# A nanobody against Pseudomonas Immunity protein 50, mutant by mutant

The surface this nanobody covers on Immunity protein 50, from Pseudomonas, is built from short stretches of strand and their neighbouring loops. It offers a mixture of hydrophobic, polar and charged side chains. Every structure and binding effect described here is computed, and none is measured.

Target sequence: MKYWNELDGSTLLNKIFSKPIKIGKIALFSLRIENDQPSINLGFDIPEFPDILPEKWKNKGYNTCRIGITCNEISNLKIHNLPTHEIFALEIKNENTHFKLEAKSKSAIMTFSAKFVSLNGPSVYINGPDDYYF

Starting nanobody sequence: QVQLQESGGGLVQPGGSLRLSCAASGFTKIFDVYSWVRQAPGEGREWVSSIRVATDYPWYADSVKGRFTIARDNVKNTLYLLMDSLKSDDTAVYYCAKETLTPGGKYSTYWGQGTQVTVSS

Residues are numbered sequentially along each chain, without an antibody numbering scheme. Each mutant is made from, and compared with, the best design so far, called the current lead.

## 1. p.Phe31Leu

Phe31 sits in CDR1, the binder's first recognition loop. Its contacts are unknown because the starting design has no reliable placement on the target. The prediction for p.Phe31Leu is unfavorable. The mutant cannot be placed either, so contacts offer no explanation, and the starting design remains the current lead.

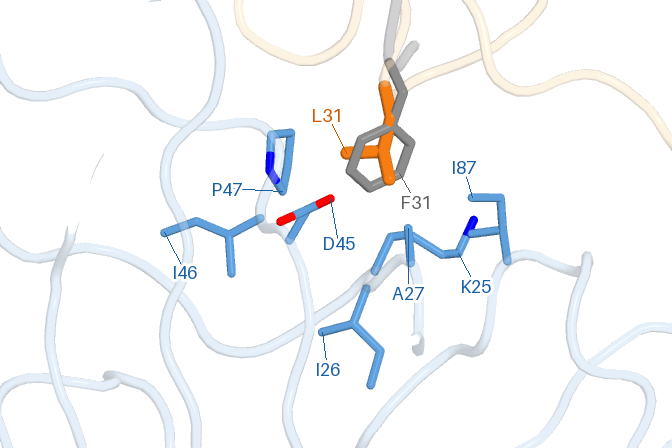
The p.Phe31Leu site, with the old side chain in gray, the new one in orange, and target residues including Ile26, Pro47 and Ile87 in blue. These views use one predicted model apiece and draw its polar contacts as dashes; a bond that most other predictions lack is treated as absent in the text.

## 2. p.Glu99Thr

The binder's Glu99, in CDR3, likewise has no dependable contacts to inspect. With p.Glu99Thr, the predicted hold on the target tightens. The binder now adopts a well-defined position, with Thr99 against the target's Asn127. A short, neutral side chain probably fits here more easily than a long, charged one. This mutant becomes the current lead.

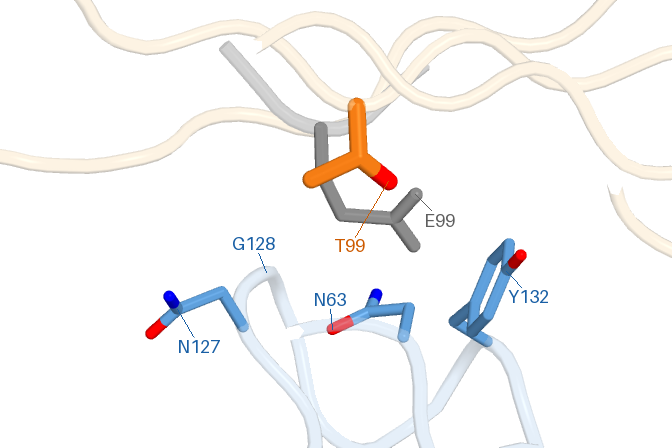
The p.Glu99Thr site with target residues Asn63, Asn127, Gly128 and Tyr132.

## 3. p.Phe31Arg

In the current lead, Phe31 nestles among the target's Lys25, Ile26, Ala27, Asp45, Ile46, Pro47 and Ile87. With p.Phe31Arg, the modelled association seems to deteriorate sharply, and the binder's placement becomes uncertain. Despite Asp45, this patch is largely nonpolar, so burying a charge in it is probably costly. Phe31 stays.

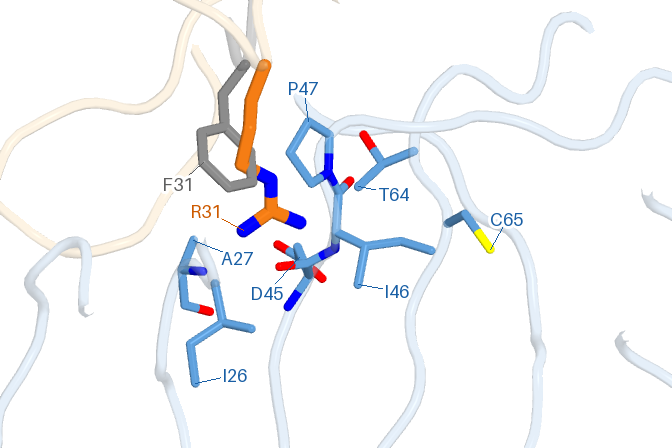
The p.Phe31Arg mutant laid onto the earlier design's pose, with target residues including Ile26, Asp45 and Pro47.

## 4. p.Gly104Ser

Gly104, in the binder's CDR3, only grazes the target's His85. The computed effect of p.Gly104Ser is unfavorable, and no trustworthy complex emerges. So faint a contact explains little, although the loop may need glycine's small size or backbone freedom. Gly104 is kept.

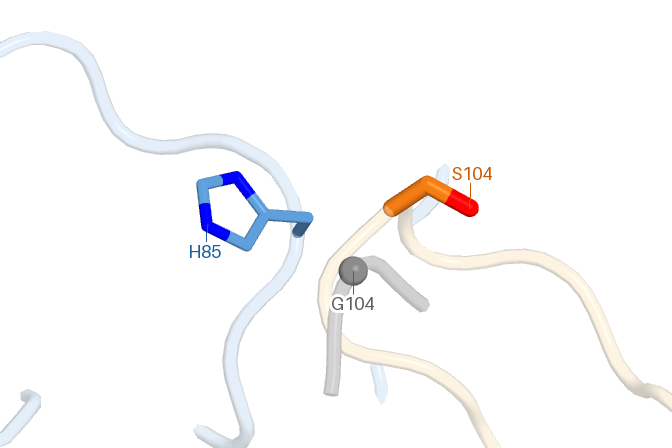
The p.Gly104Ser site with the target's His85.

## 5. p.Phe31Tyr

This mutation adds a hydroxyl to the binder ring that lies against the target's Ile26, Ile46 and their neighbours. With p.Phe31Tyr, the predicted hold loosens greatly, leaving no reliable binding geometry. Being aromatic is evidently not enough: the hydroxyl may lack either room or a hydrogen-bond partner. The current lead stands.

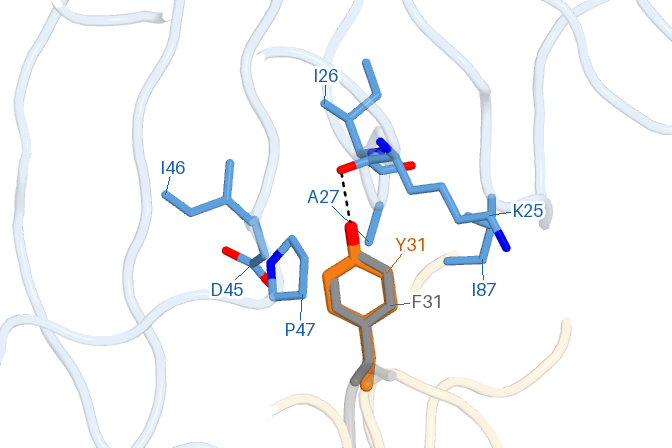
The p.Phe31Tyr site with target residues including Ile26, Ala27, Ile46 and Ile87.

## 6. p.Phe31Met

Here a flexible, hydrophobic chain replaces the binder's Phe31 ring at that same target patch. With p.Phe31Met, the modelled association seems to deteriorate severely. The binder can no longer be positioned with confidence, which suggests that the patch needs phenylalanine's flat shape as well as its nonpolar character. The mutation is dropped.

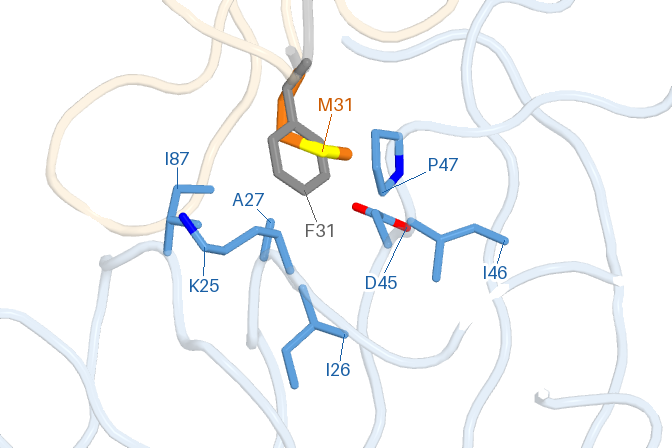
The p.Phe31Met site with target residues including Lys25, Ile46, Pro47 and Ile87.

## 7. p.Ile30Asp

Ile30, in the binder's CDR1, rests on the target's Lys25 and Pro47. For binding, p.Ile30Asp is predicted to be unfavorable, and the new contacts cannot be read reliably. Aspartate could in principle pair with lysine, but nonpolar contact with the proline ring and lysine's carbon chain probably matters more. Ile30 stays.

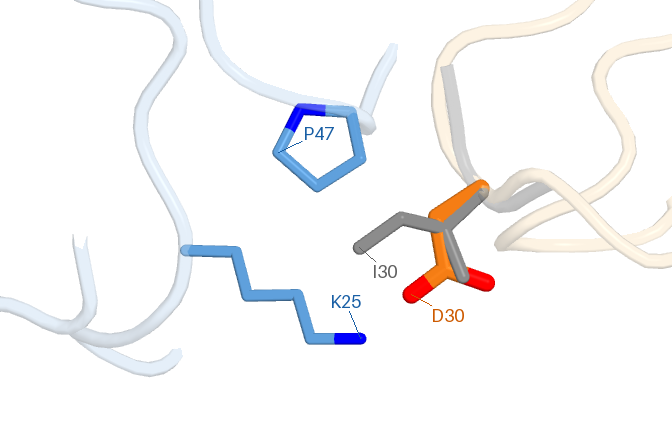
The p.Ile30Asp site with the target's Lys25 and Pro47.

## 8. p.Arg52Lys

The binder's Arg52, in CDR2, hydrogen-bonds to the target backbone at Pro47 and Asn63 and lies against Pro47, Glu48 and Phe49. With p.Arg52Lys, the predicted hold is essentially unchanged. Lysine keeps the Pro47 bond and still touches Pro47 and Phe49, so another long, positive hydrogen-bond donor appears sufficient. With no clear gain, the current lead keeps arginine.

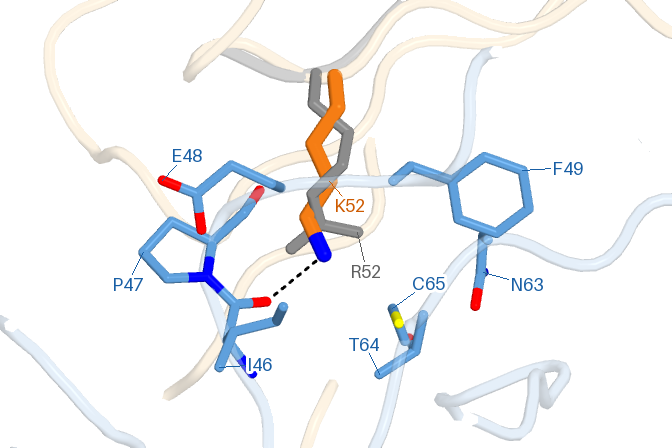
The p.Arg52Lys site with target residues including Pro47, Glu48, Phe49 and Asn63.

## 9. p.Trp59Leu

Trp59, in the binder's CDR2, contacts the target's Phe49, Leu53 and Asn63 and hydrogen-bonds to the backbone of Tyr62. With p.Trp59Leu, the computed association seems to deteriorate. Leucine reaches only Phe49, although the binder's Arg45 gains contact with the target's Phe134. Losing tryptophan's broad ring and its NH donor is the likely cost, and Trp59 is retained.

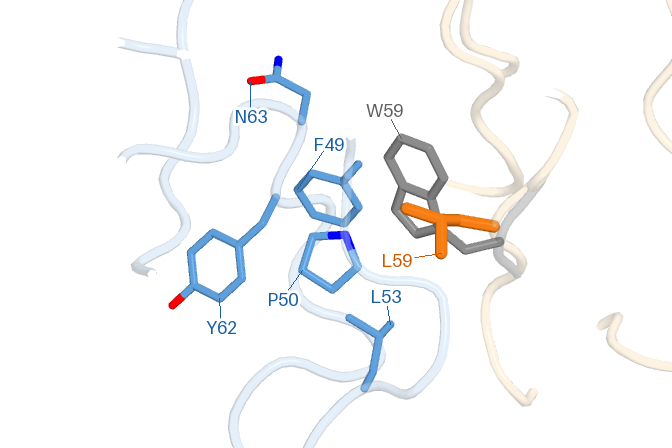
The p.Trp59Leu site with target residues including Phe49, Leu53, Tyr62 and Asn63.

## 10. p.Thr55Val

The binder's Thr55, also in CDR2, leans on the target's Glu48. The prediction for p.Thr55Val is strongly favorable, making this mutant the current lead. Valine still touches Glu48, with a methyl group in place of threonine's hydroxyl.

Elsewhere, the binder's Tyr57 gains a hydrogen bond to the target's Phe49 backbone, and framework residues Arg45 and Trp111 meet the target's Phe134. The binder's Val37 and Arg52 lose contact with the target's Tyr132 and Phe49, respectively. Valine may suit the carbon chain of Glu48 better and let the whole binder settle differently.

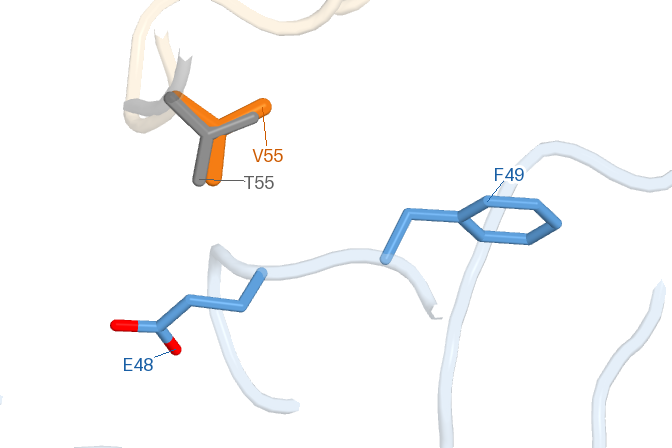
The p.Thr55Val site with the target's Glu48 and Phe49.

## 11. p.Ser108Glu

Ser108, in the binder's CDR3, just brushes the target's Pro129. With p.Ser108Glu, the expected hold stays about the same. Glutamate finds no lasting partner and probably faces solvent, where charge is easily tolerated. It is not carried forward.

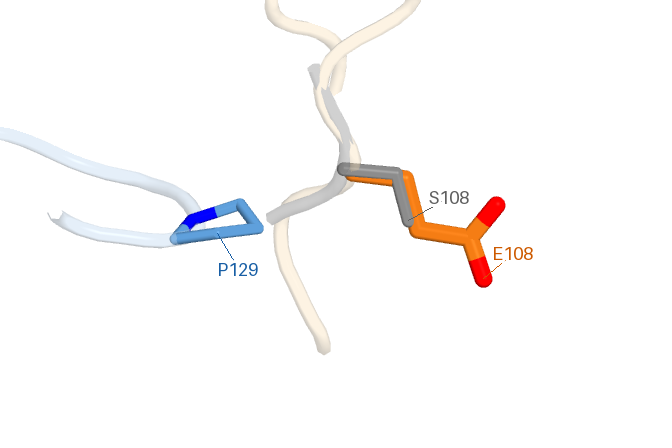
The p.Ser108Glu site with the target's Pro129.

## 12. p.Lys106Arg

The binder's Lys106, in CDR3, makes no consistent contact with the target. With p.Lys106Arg, the modelled association seems to hold steady. Arginine makes none either, and exchanging positive residues away from the interface plausibly matters little. The current lead is unchanged.

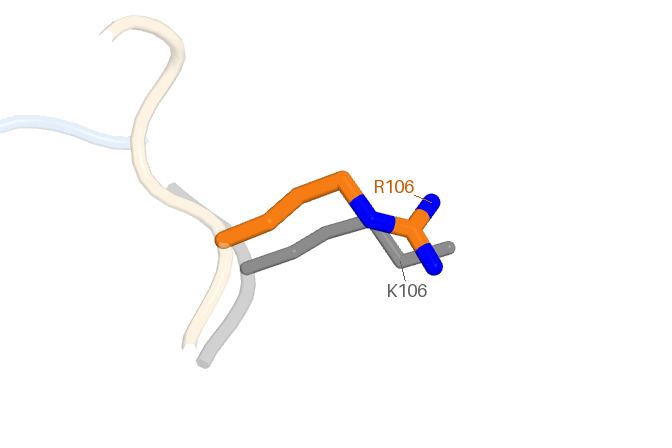
The p.Lys106Arg site, with no target residue close enough to be drawn.

## 13. p.Arg52Tyr

In the current lead, Arg52 touches the target's Pro47 and hydrogen-bonds to the backbone there and at Asn63. The computed effect of p.Arg52Tyr is strongly unfavorable. Tyrosine lies against Pro47 and Glu48 and keeps the Asn63 bond, but loses the bond to Pro47.

The binder's Ser35 and Tyr57 gain contacts, while its Val33, Arg45 and Ala54 lose them. Because the tolerated lysine preserves both the Pro47 bond and the positive charge, either may be what tyrosine lacks. Arg52 stays.

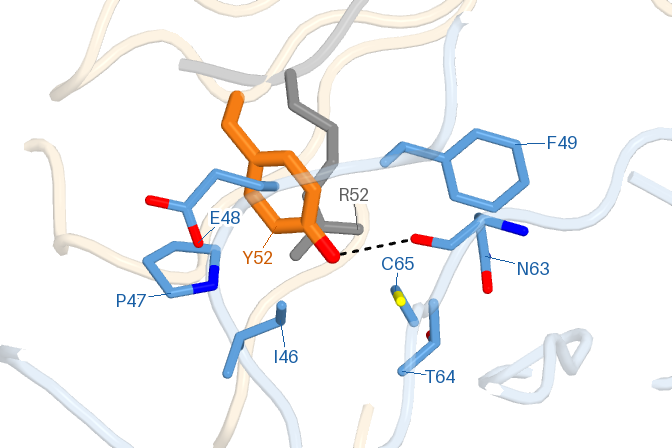
The p.Arg52Tyr site with target residues including Pro47, Glu48, Asn63 and Thr64.

## 14. p.Thr99Asn

The binder's Thr99 sits against the target's Asn127. With p.Thr99Asn, the predicted hold loosens greatly. Asparagine hydrogen-bonds to the Asn127 backbone, and the binder's Tyr57 gains packing against the target's Phe49. However, the binder's Leu101 leaves the target's Ile87, while Arg45 and Trp111 leave the target's Phe134. The new bond seems to come at the expense of wider packing, and Thr99 is kept.

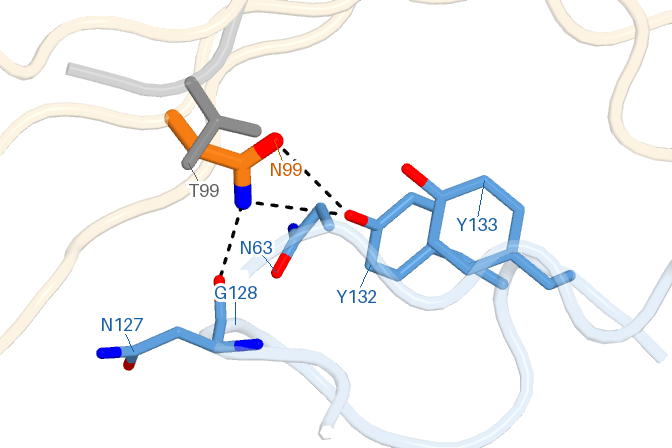
The p.Thr99Asn site with target residues including Asn63, Asn127 and Gly128.

## 15. p.Ser35Thr + p.Pro103Glu + p.Lys106Arg

In the binder, Ser35 (CDR1) and Lys106 (CDR3) have no stable target contacts, and Pro103 (CDR3) only skims the target's His85. With all three mutations, the modelled association seems to improve, and this mutant becomes the current lead.

None of the new residues touches the target consistently, and the binder's Arg52 loses its packing against the target's Pro47, so contacts do not explain the gain. Although p.Lys106Arg is about neutral alone, no single mutation can be given the credit.

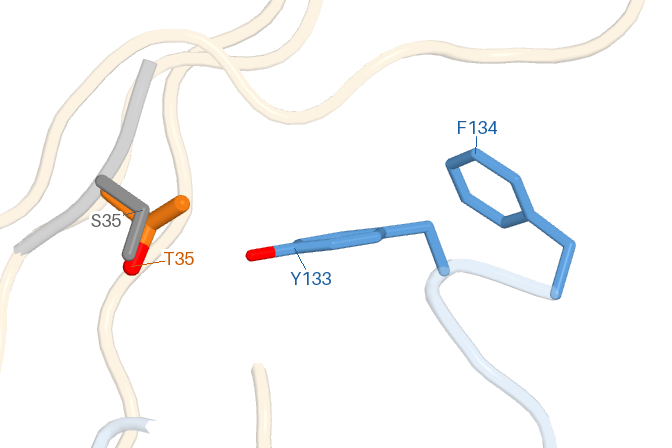
The p.Ser35Thr site with the target's Tyr133 and Phe134.

## 16. p.Phe31Leu

In the current lead, Phe31 still occupies the target patch around Ile26, Ile46, Pro47 and Ile87. In this setting, p.Phe31Leu is predicted to be strongly unfavorable, and the binder's position becomes unreliable. Like methionine, leucine is hydrophobic but probably cannot reproduce the ring's fit. Phe31 remains.

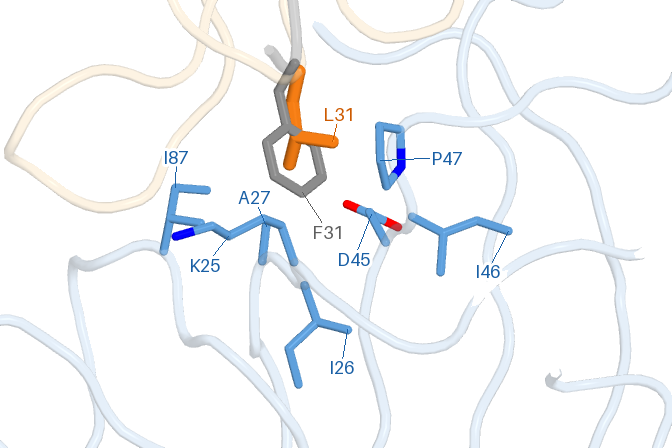
The p.Phe31Leu site with target residues including Ile26, Ile46, Pro47 and Ile87.

## 17. p.Ile30Met + p.Val33Ile + p.Tyr107Phe

In the binder's CDR1, Ile30 touches the target's Lys25 and Pro47, and Val33 touches the target's Asn63. In CDR3, Tyr107 hydrogen-bonds to the target's Asp45 and rests against its Asn127. With these three mutations, the predicted hold loosens greatly.

Met30 keeps only Lys25, Ile33 still meets Asn63, and Phe107 keeps Asn127 but has no hydroxyl for Asp45. The binder's Arg52 regains packing against the target's Pro47. The missing hydrogen bond is a plausible contributor, but the three effects cannot be separated. None of the mutations is kept.

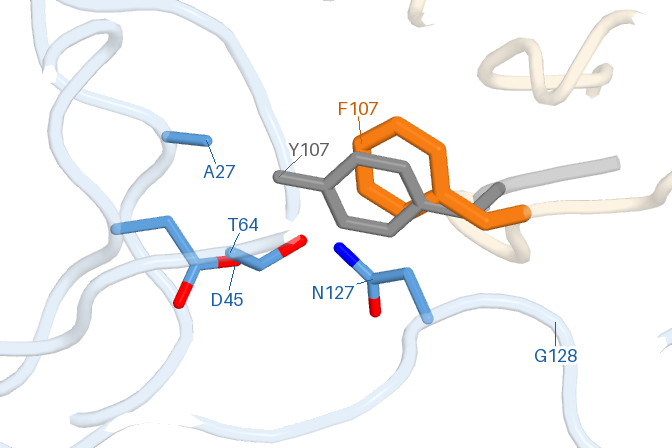
The p.Tyr107Phe site with target residues including Ala27, Asp45 and Asn127.

## The resulting design and what the target wants

The best design overall is mutant 15, which carries p.Ser35Thr + p.Thr55Val + p.Glu99Thr + p.Pro103Glu + p.Lys106Arg. Its predicted binding is far better than that of the starting design, and its interface is modelled with confidence.

Final nanobody sequence: QVQLQESGGGLVQPGGSLRLSCAASGFTKIFDVYTWVRQAPGEGREWVSSIRVAVDYPWYADSVKGRFTIARDNVKNTLYLLMDSLKSDDTAVYYCAKTTLTEGGRYSTYWGQGTQVTVSS

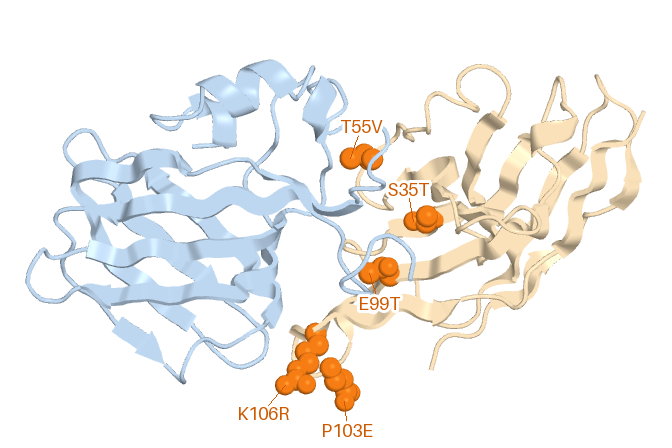
The whole final complex, with the target in pale blue, the binder in pale orange, and side chains that differ from the start as orange spheres.

In CDR1, the predictions strongly favor phenylalanine at position 31, set into the target patch around Ile26, Ile46 and Ile87, with a nonpolar Ile30 beside it. In CDR2, they favor a long, positive hydrogen-bond donor at 52 for the target's Pro47 backbone, valine at 55 against its Glu48, and tryptophan at 59 spanning its Phe49, Tyr62 and Asn63.

In CDR3, they favor a compact threonine at 99 against the target's Asn127, glycine at 104 and, less certainly, tyrosine at 107 for the target's Asp45. The modelled framework also contributes: Val37, Arg45 and Trp111 gather around the target's Phe134, while Trp47 and Asp62 meet the target's Asn59.

Binder positions 106 and 108 tolerate the changes tried. The predictions argue against replacing Phe31 even with a close relative, placing an acid at 30 or 99, putting tyrosine at 52, shrinking Trp59, or trading broad packing for a local hydrogen bond.